# A helical minibinder for a Rhizomicrobium DUF3168 protein

A lone phenylalanine, set on a strand among mostly polar and charged neighbours, marked the binding site on the target, a DUF3168 domain-containing protein from Rhizomicrobium.

Target sequence: MTAPSWALQRAIFAALSADAAVTALIGTRIYDGVPAAAPLPYLVLGESEERDASSDTPATRHALRLTIWSRGGGTREVKEIAGAVIAVLHGAALTLSGHRLIDLAFTSAEYGRQSNGTATRAVLRFSAFTEPF

Starting minibinder, 80 residues: SVLGGLSEDDRLHPRYILNRIVQRHPEAFSAEDREAIRRVLDEGVPSERMERVLRRIAEEYSGEDRRVAERLMEEFARAR

Folding the sequences together gives this model.
Amino acid sequence: MTAPSWALQRAIFAALSADAAVTALIGTRIYDGVPAAAPLPYLVLGESEERDASSDTPATRHALRLTIWSRGGGTREVKEIAGAVIAVLHGAALTLSGHRLIDLAFTSAEYGRQSNGTATRAVLRFSAFTEPF
Amino acid sequence: SVLGGLSEDDRLHPRYILNRIVQRHPEAFSAEDREAIRRVLDEGVPSERMERVLRRIAEEYSGEDRRVAERLMEEFARAR
């Protein structure tokens, strides 16, 4: 059985990679491990927490963090990428291997700049609930 | 927003429960029922349809499903 966090990560990667608005902004630059000297902008995924959410049936709650790095000189680009990502993921009906995605919800965004001024950053947080088949 | 006074975690649990109810019983909830659910969960906007949905869940379901429906009906009454 695939771990629920991995099944969810693969489904999110597939959904973002398939979306025209996201790919127009970042191409294929969606990473779990960021390559050396990766061109901006790019999105990092894979950071998550899980906790038991079982009541009547087994369930897992996921807290997900997606990070977008974008060029310096303003926050417009990173906010446009964030908007496209949220539009894809909030309320999405994704297919997971070995699990049902019951809910995927955007919870917060934080925007900032790298201290050396060379990049801007968005941290997007999502909540998800999954149940095993 | 009828849910505006709740913490993030206290909003997410009803969202999980209502979505699982609809997924487990797809034929029991019309497109209009599902839209009413979405509006409460995403926008905090109640409706007469949503109140009927919650009452039906409280009457016909059990366990956590019933408990969440009852709690939301209390929140809606308090928000009026």
């Amino acid at each position: 059985m695939t771990a629920p966090s991995w099944a969810l990560q693969r489904a999110i990667f597939a959904a973002l990679s398939a979306d025209a608005a996201v790919t127009a902004l970042i191409g294929t630059r969606i990473y779990d491990g960021v390559p050396a000297a990766a061109p901006l902008p790019y999105l990092v995924l894979g950071e998550s927490e899980e906790r038991d959410a079982s009541s009547d049936t087994p369930a897992t709650r996921h807290a997900l963090r997606l990070t977008i790095w974008s060029r310096g000189g303003g926050t417009r680009e990173v906010k446009e990428i964030a908007g496209a990502v949220i539009a894809v993921l909030h309320g999405a009906a994704l297919t997971l291997s070995g699990h049902r995605l019951i809910d995927l919800a955007f919870t917060s965004a934080e925007y900032g700049r790298q201290s050396n001024g060379t990049a801007t950053r968005a941290v997007l947080r999502f909540s998800a609930f999954t149940e095993p088949f | 927003s009828v849910l505006g006074g709740l913490s993030e975690d206290d909003r997410l649990h009803p969202r999980y429960i209502l979505n699982r109810i609809v997924q487990r019983h797809p034929e029991a909830f019309s497109a209009e029922d599902r839209e009413a659910i979405r509006r409460v969960l995403d926008e905090g906007v109640p409706s007469e349809r949503m109140e009927r949905v919650l009452r039906r869940i409280a009457e016909e379901y059990s366990g956590e499903d019933r408990r969440v429906a009852e709690r939301l009906m209390e929140e809606f009454a308090r928000a009026r």

Every structure and outcome described here was computed, not measured.

The starting binder laid its first helix across the target's strands. Binder L12 and Y16 both touched the phenylalanine, F129, while E8 rested on target T107, and N19 and Q23 on target I102. Binder D9, R15, R20 and R24 formed salt bridges with target R61, D103, D56 and E131, respectively. All mutations below were in the binder.

1. H13Y improved the modelled interface. The histidine, on helix 1, had made no stable contact, whereas the tyrosine lay against target F129. Its larger ring probably covered more of that hydrophobic surface, outweighing the packing lost between binder N19 and target I102. This variant became the working design.

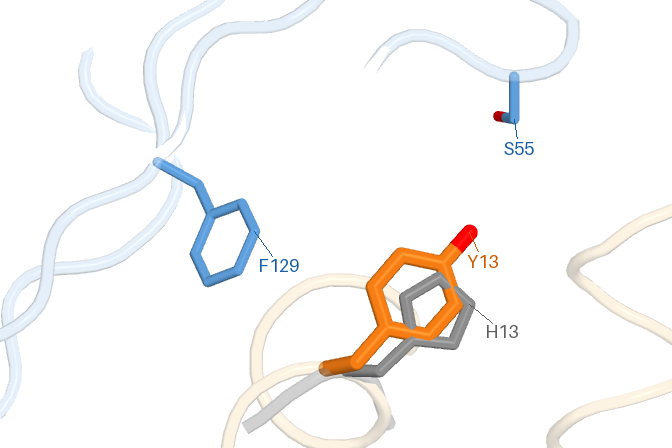
H13Y near target S55 and F129, with the old side chain gray, the new one orange and target residues blue. These views use one predicted model apiece and draw its polar contacts as dashes; only those that persist from model to model count as bonds in the text.

2. With Y16L, the modelled interface deteriorated sharply. This helix 1 tyrosine had packed against target I102, F129 and E131 and hydrogen-bonded to E131. Leucine is hydrophobic but lacks both ring and hydroxyl, which may explain why the variant could not be placed reliably on the target.

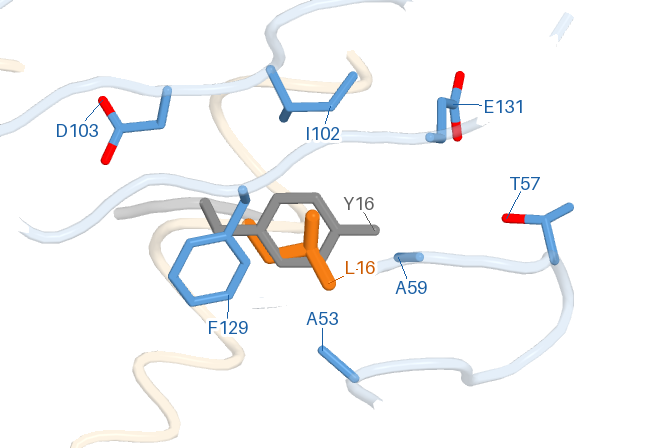
Y16L among target residues including I102, F129 and E131.

3. E8D/V68E made the modelled interface deteriorate. Binder E8 had touched and hydrogen-bonded to target T107, and the shorter aspartate did neither. Position 68, on helix 4, had no stable target contact either way, though a charge there might have disturbed the binder's own packing. Either mutation could have been responsible.

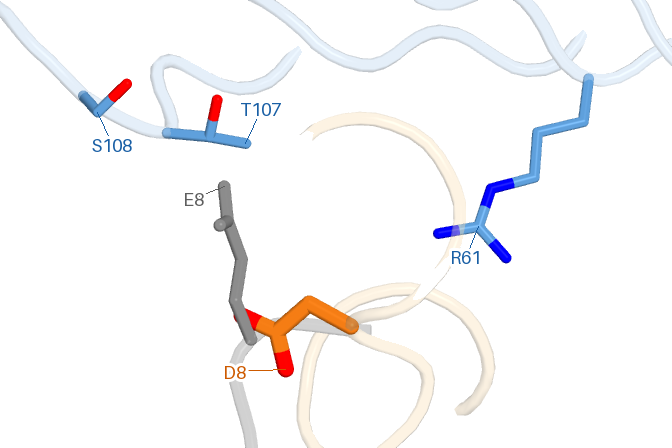
E8D beside target R61, T107 and S108.

4. Y16G/R20N brought a large deterioration in the modelled interface. It removed the ring lying on target I102 and F129, along with the arginine that bonded to target S55 and D56. Glycine also tends to destabilize helices. No dependable binding arrangement emerged, so the two effects could not be separated.

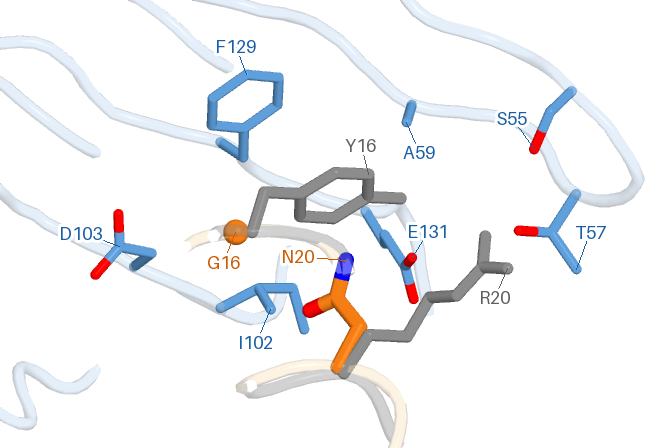
Y16G/R20N laid onto the earlier design's pose, near target S55, I102, F129 and E131.

5. After E8D/R34V, the modelled interface held steady, and neither mutation was kept. The aspartate only grazed target T107, and position 34, on helix 2, made no lasting contact. The hydrogen bond from binder E8 therefore looked dispensable, which pointed to V68E as the likelier cause in variant 3.

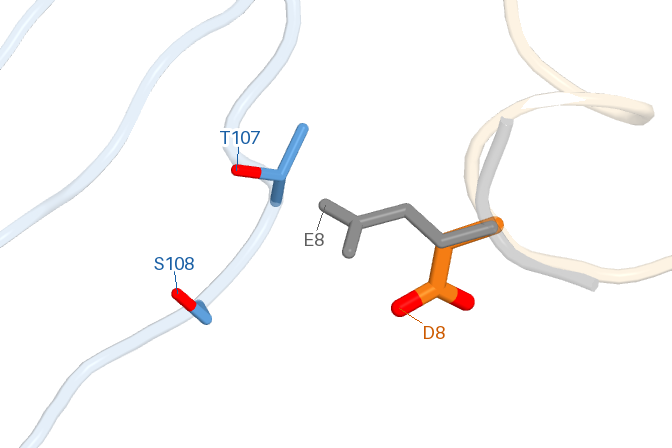
E8D next to target T107 and S108.

6. V53I left the modelled interface essentially unchanged and was not retained. Neither side chain at this helix 3 position engaged the target. Binder Y13 did lose its packing on target F129, at no evident cost, a result the contacts did not explain.

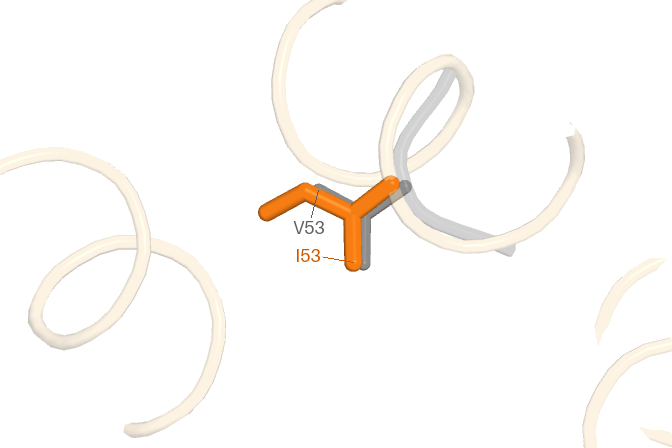
V53I, with no target residue close enough to draw.

7. The modelled interface deteriorated greatly with Y16I. Isoleucine still reached target F129 but gave up the tyrosine's contacts with I102 and E131. Binder L12 and Y13 also lost their packing, while N19 and Q23 gained contacts with target I102 and L101. The helix seemed to have shifted around the shorter, branched side chain, suggesting that touching F129 was only part of the tyrosine's job.

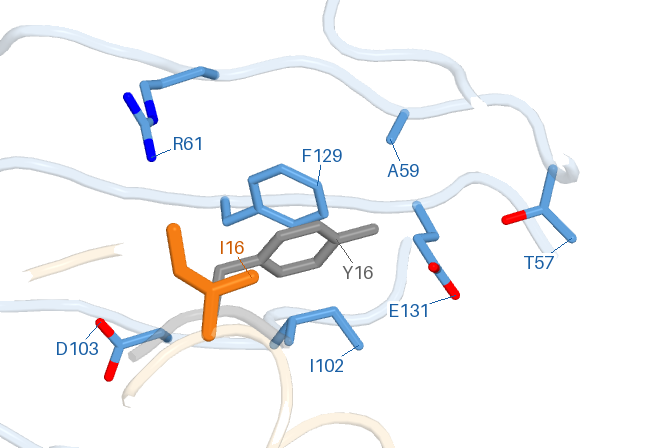
Y16I facing target residues including I102, F129 and E131.

8. E51R made no appreciable difference to the modelled interface and was set aside. This charge reversal on helix 3 had no target partner before or after, which probably explained the tolerance. Once again, binder Y13 slipped off target F129 without a clear penalty.

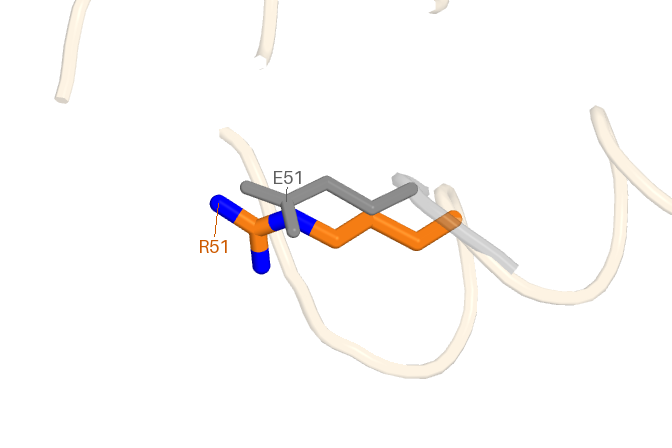
E51R, with no target residue within drawing range.

9. Under Y13H/V53I, the modelled interface deteriorated. Restoring histidine removed the contact with target F129, while position 53 stayed out of the interface. Because V53I alone had been neutral, the loss most likely came from Y13H, in agreement with variant 1.

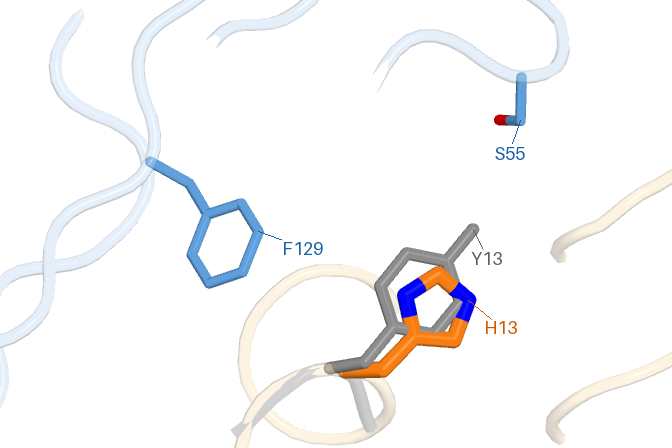
Y13H near target S55 and F129.

10. E8A/L12R caused the modelled interface to deteriorate. Alanine lost touch with target T107. The arginine, also on helix 1, kept leucine's packing on target T107 and S127 but put a positive charge near target R61, whose salt bridge to binder D9 disappeared. Repulsion was a plausible cause, though L12R was not tested alone.

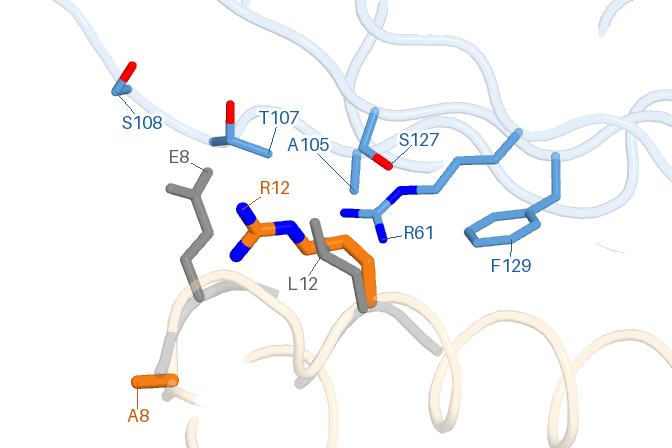
E8A/L12R with target residues including R61, T107, S127 and F129.

11. Y13N/P46S led to a steep deterioration of the modelled interface. Asparagine still touched target F129, and loop position 46 made no stable contact. Binder D10 took over from D9 in pairing with target R61, while E8 and L12 stopped packing on target T107. A small polar residue may have been a poor partner for F129, or losing proline may have loosened the loop.

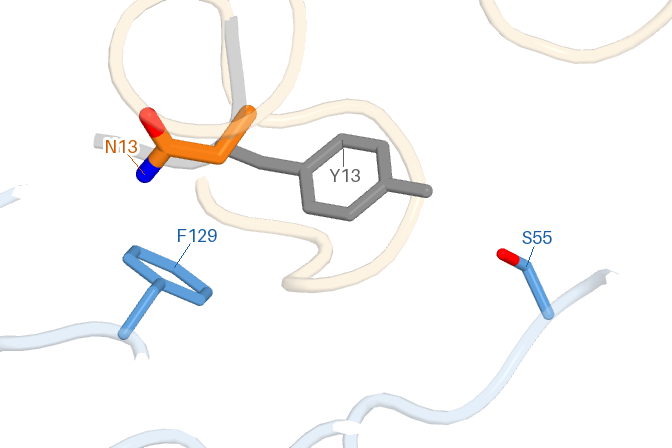
Y13N beside target S55 and F129.

12. With N19G/I57L, the modelled interface deteriorated. Glycine gave up the asparagine's hydrogen bond to target D103 and only brushed I102, while position 57, on helix 3, stayed uninvolved. Binder Q23 moved its hydrogen bond from the backbone of target I102 to that of L101, and binder Y13 left F129. The lost bond and a more flexible helix 1 may both have contributed, although I57L could not be excluded.

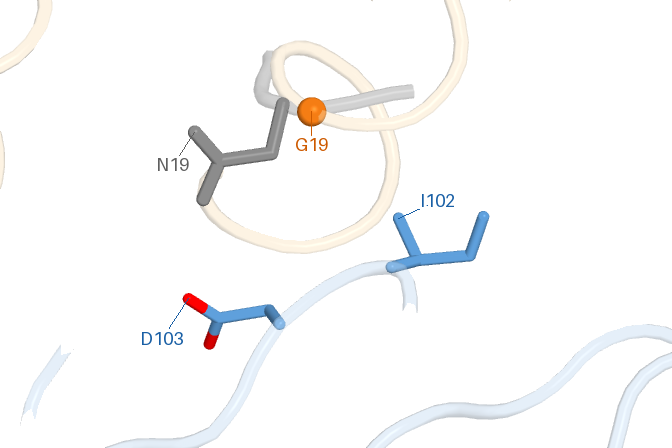
N19G near target I102 and D103.

13. E8N/Y16S made the modelled interface deteriorate severely. Asparagine lost the contacts with target T107. Serine touched target F129 and hydrogen-bonded to R61 and D103 but no longer reached I102 or E131, and binder R20 lost its salt bridge to target D56. The new hydrogen bonds apparently could not make up for these losses.

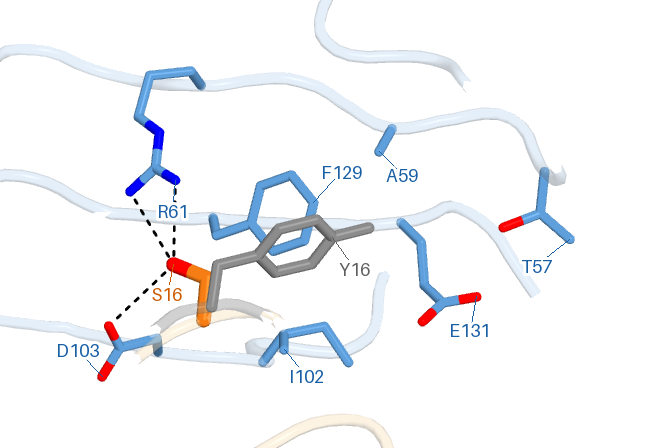
Y16S among target residues including R61, D103, F129 and E131.

14. The modelled interface improved with P14A/E59R. Neither position, on helices 1 and 3 respectively, held a target contact, and the only change was that binder E8 stopped packing on target T107, so contacts did not explain the gain. Alanine may have steadied helix 1, or arginine may have eased the binder's charge balance. Both mutations joined H13Y in the working design.

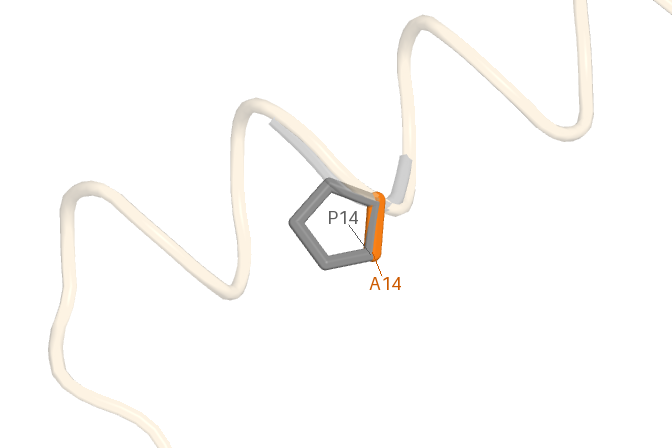
P14A, with no target residue near enough to show.

15. For E8I/Y16R, the modelled interface deteriorated markedly. Isoleucine lost what was by then only a glancing contact with target T107. Arginine stayed on target F129 but hydrogen-bonded to S55 and the A53 backbone, abandoning I102 and E131, and binder Y13 lost its packing. As with the earlier replacements, the missing tyrosine at position 16 was the likelier problem.

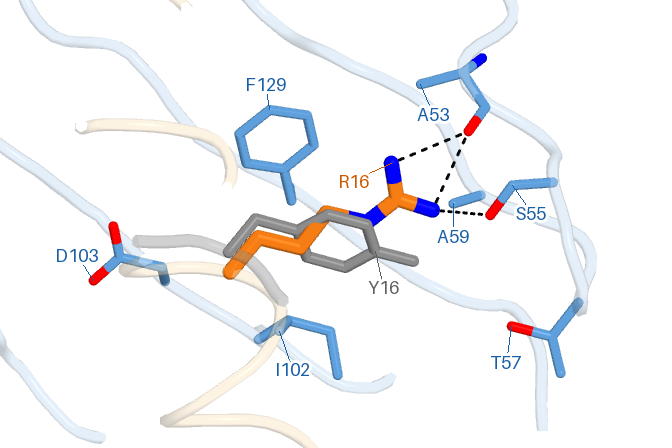
Y16R with target residues including A53, S55, I102 and F129.

16. Y16I/N19T produced a major deterioration in the modelled interface. It replaced the residues that hydrogen-bonded to target E131 and D103, and the binder's position on the target became uncertain. Y16I had been very damaging alone, so the threonine's share was unclear.

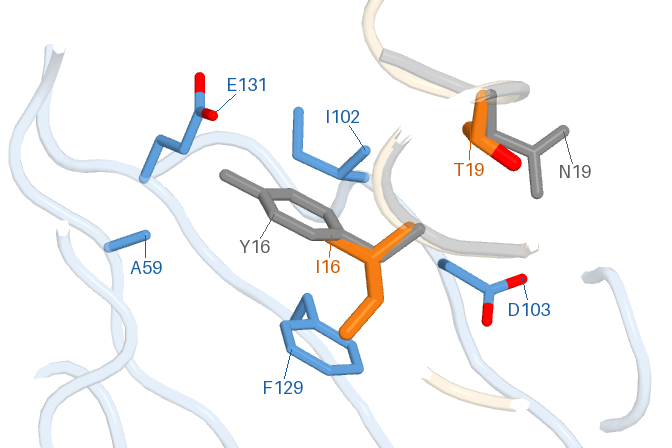
Y16I/N19T laid onto the earlier design's pose, near target I102, D103, F129 and E131.

The best design was variant 14, carrying H13Y/P14A/E59R. Its modelled interface was greatly improved over the start and was predicted with confidence.

Final sequence: SVLGGLSEDDRLYARYILNRIVQRHPEAFSAEDREAIRRVLDEGVPSERMERVLRRIAREYSGEDRRVAERLMEEFARAR

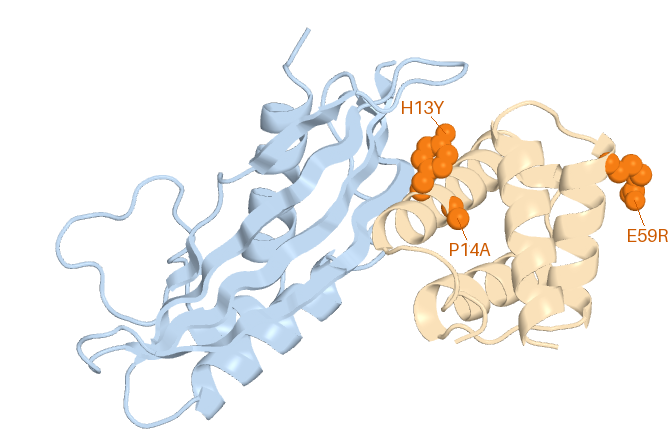
The final complex, with the target pale blue, the binder pale orange and side chains that differ from the start as orange spheres.

The predictions favored a helix presenting two tyrosines to target F129. Binder Y16 appeared to matter most, probably because its ring spanned target I102 and F129 while its hydroxyl reached E131. Every variant that replaced it, whether with an aliphatic, small or charged residue, fared far worse. At binder position 13, tyrosine was preferred to histidine, and leucine at position 12 supplied uncharged packing on target T107 and S127.

Around this core, the favored design matched the target's charges, with acidic D9 facing target R61 and basic R15, R20 and R24 facing target D103, D56 and E131. The amides of binder N19 and Q23 hydrogen-bonded to target D103 and the I102 backbone. None of these polar residues was mutated alone, so their individual weights remained unknown.

The predictions argued against giving up either tyrosine and, more tentatively, against a positive charge near target R61 or glycine in the binding helix. Binder positions 8, 34, 51 and 53 each tolerated a substitution, but positions away from the target could still matter, as A14 and R59 did when introduced together.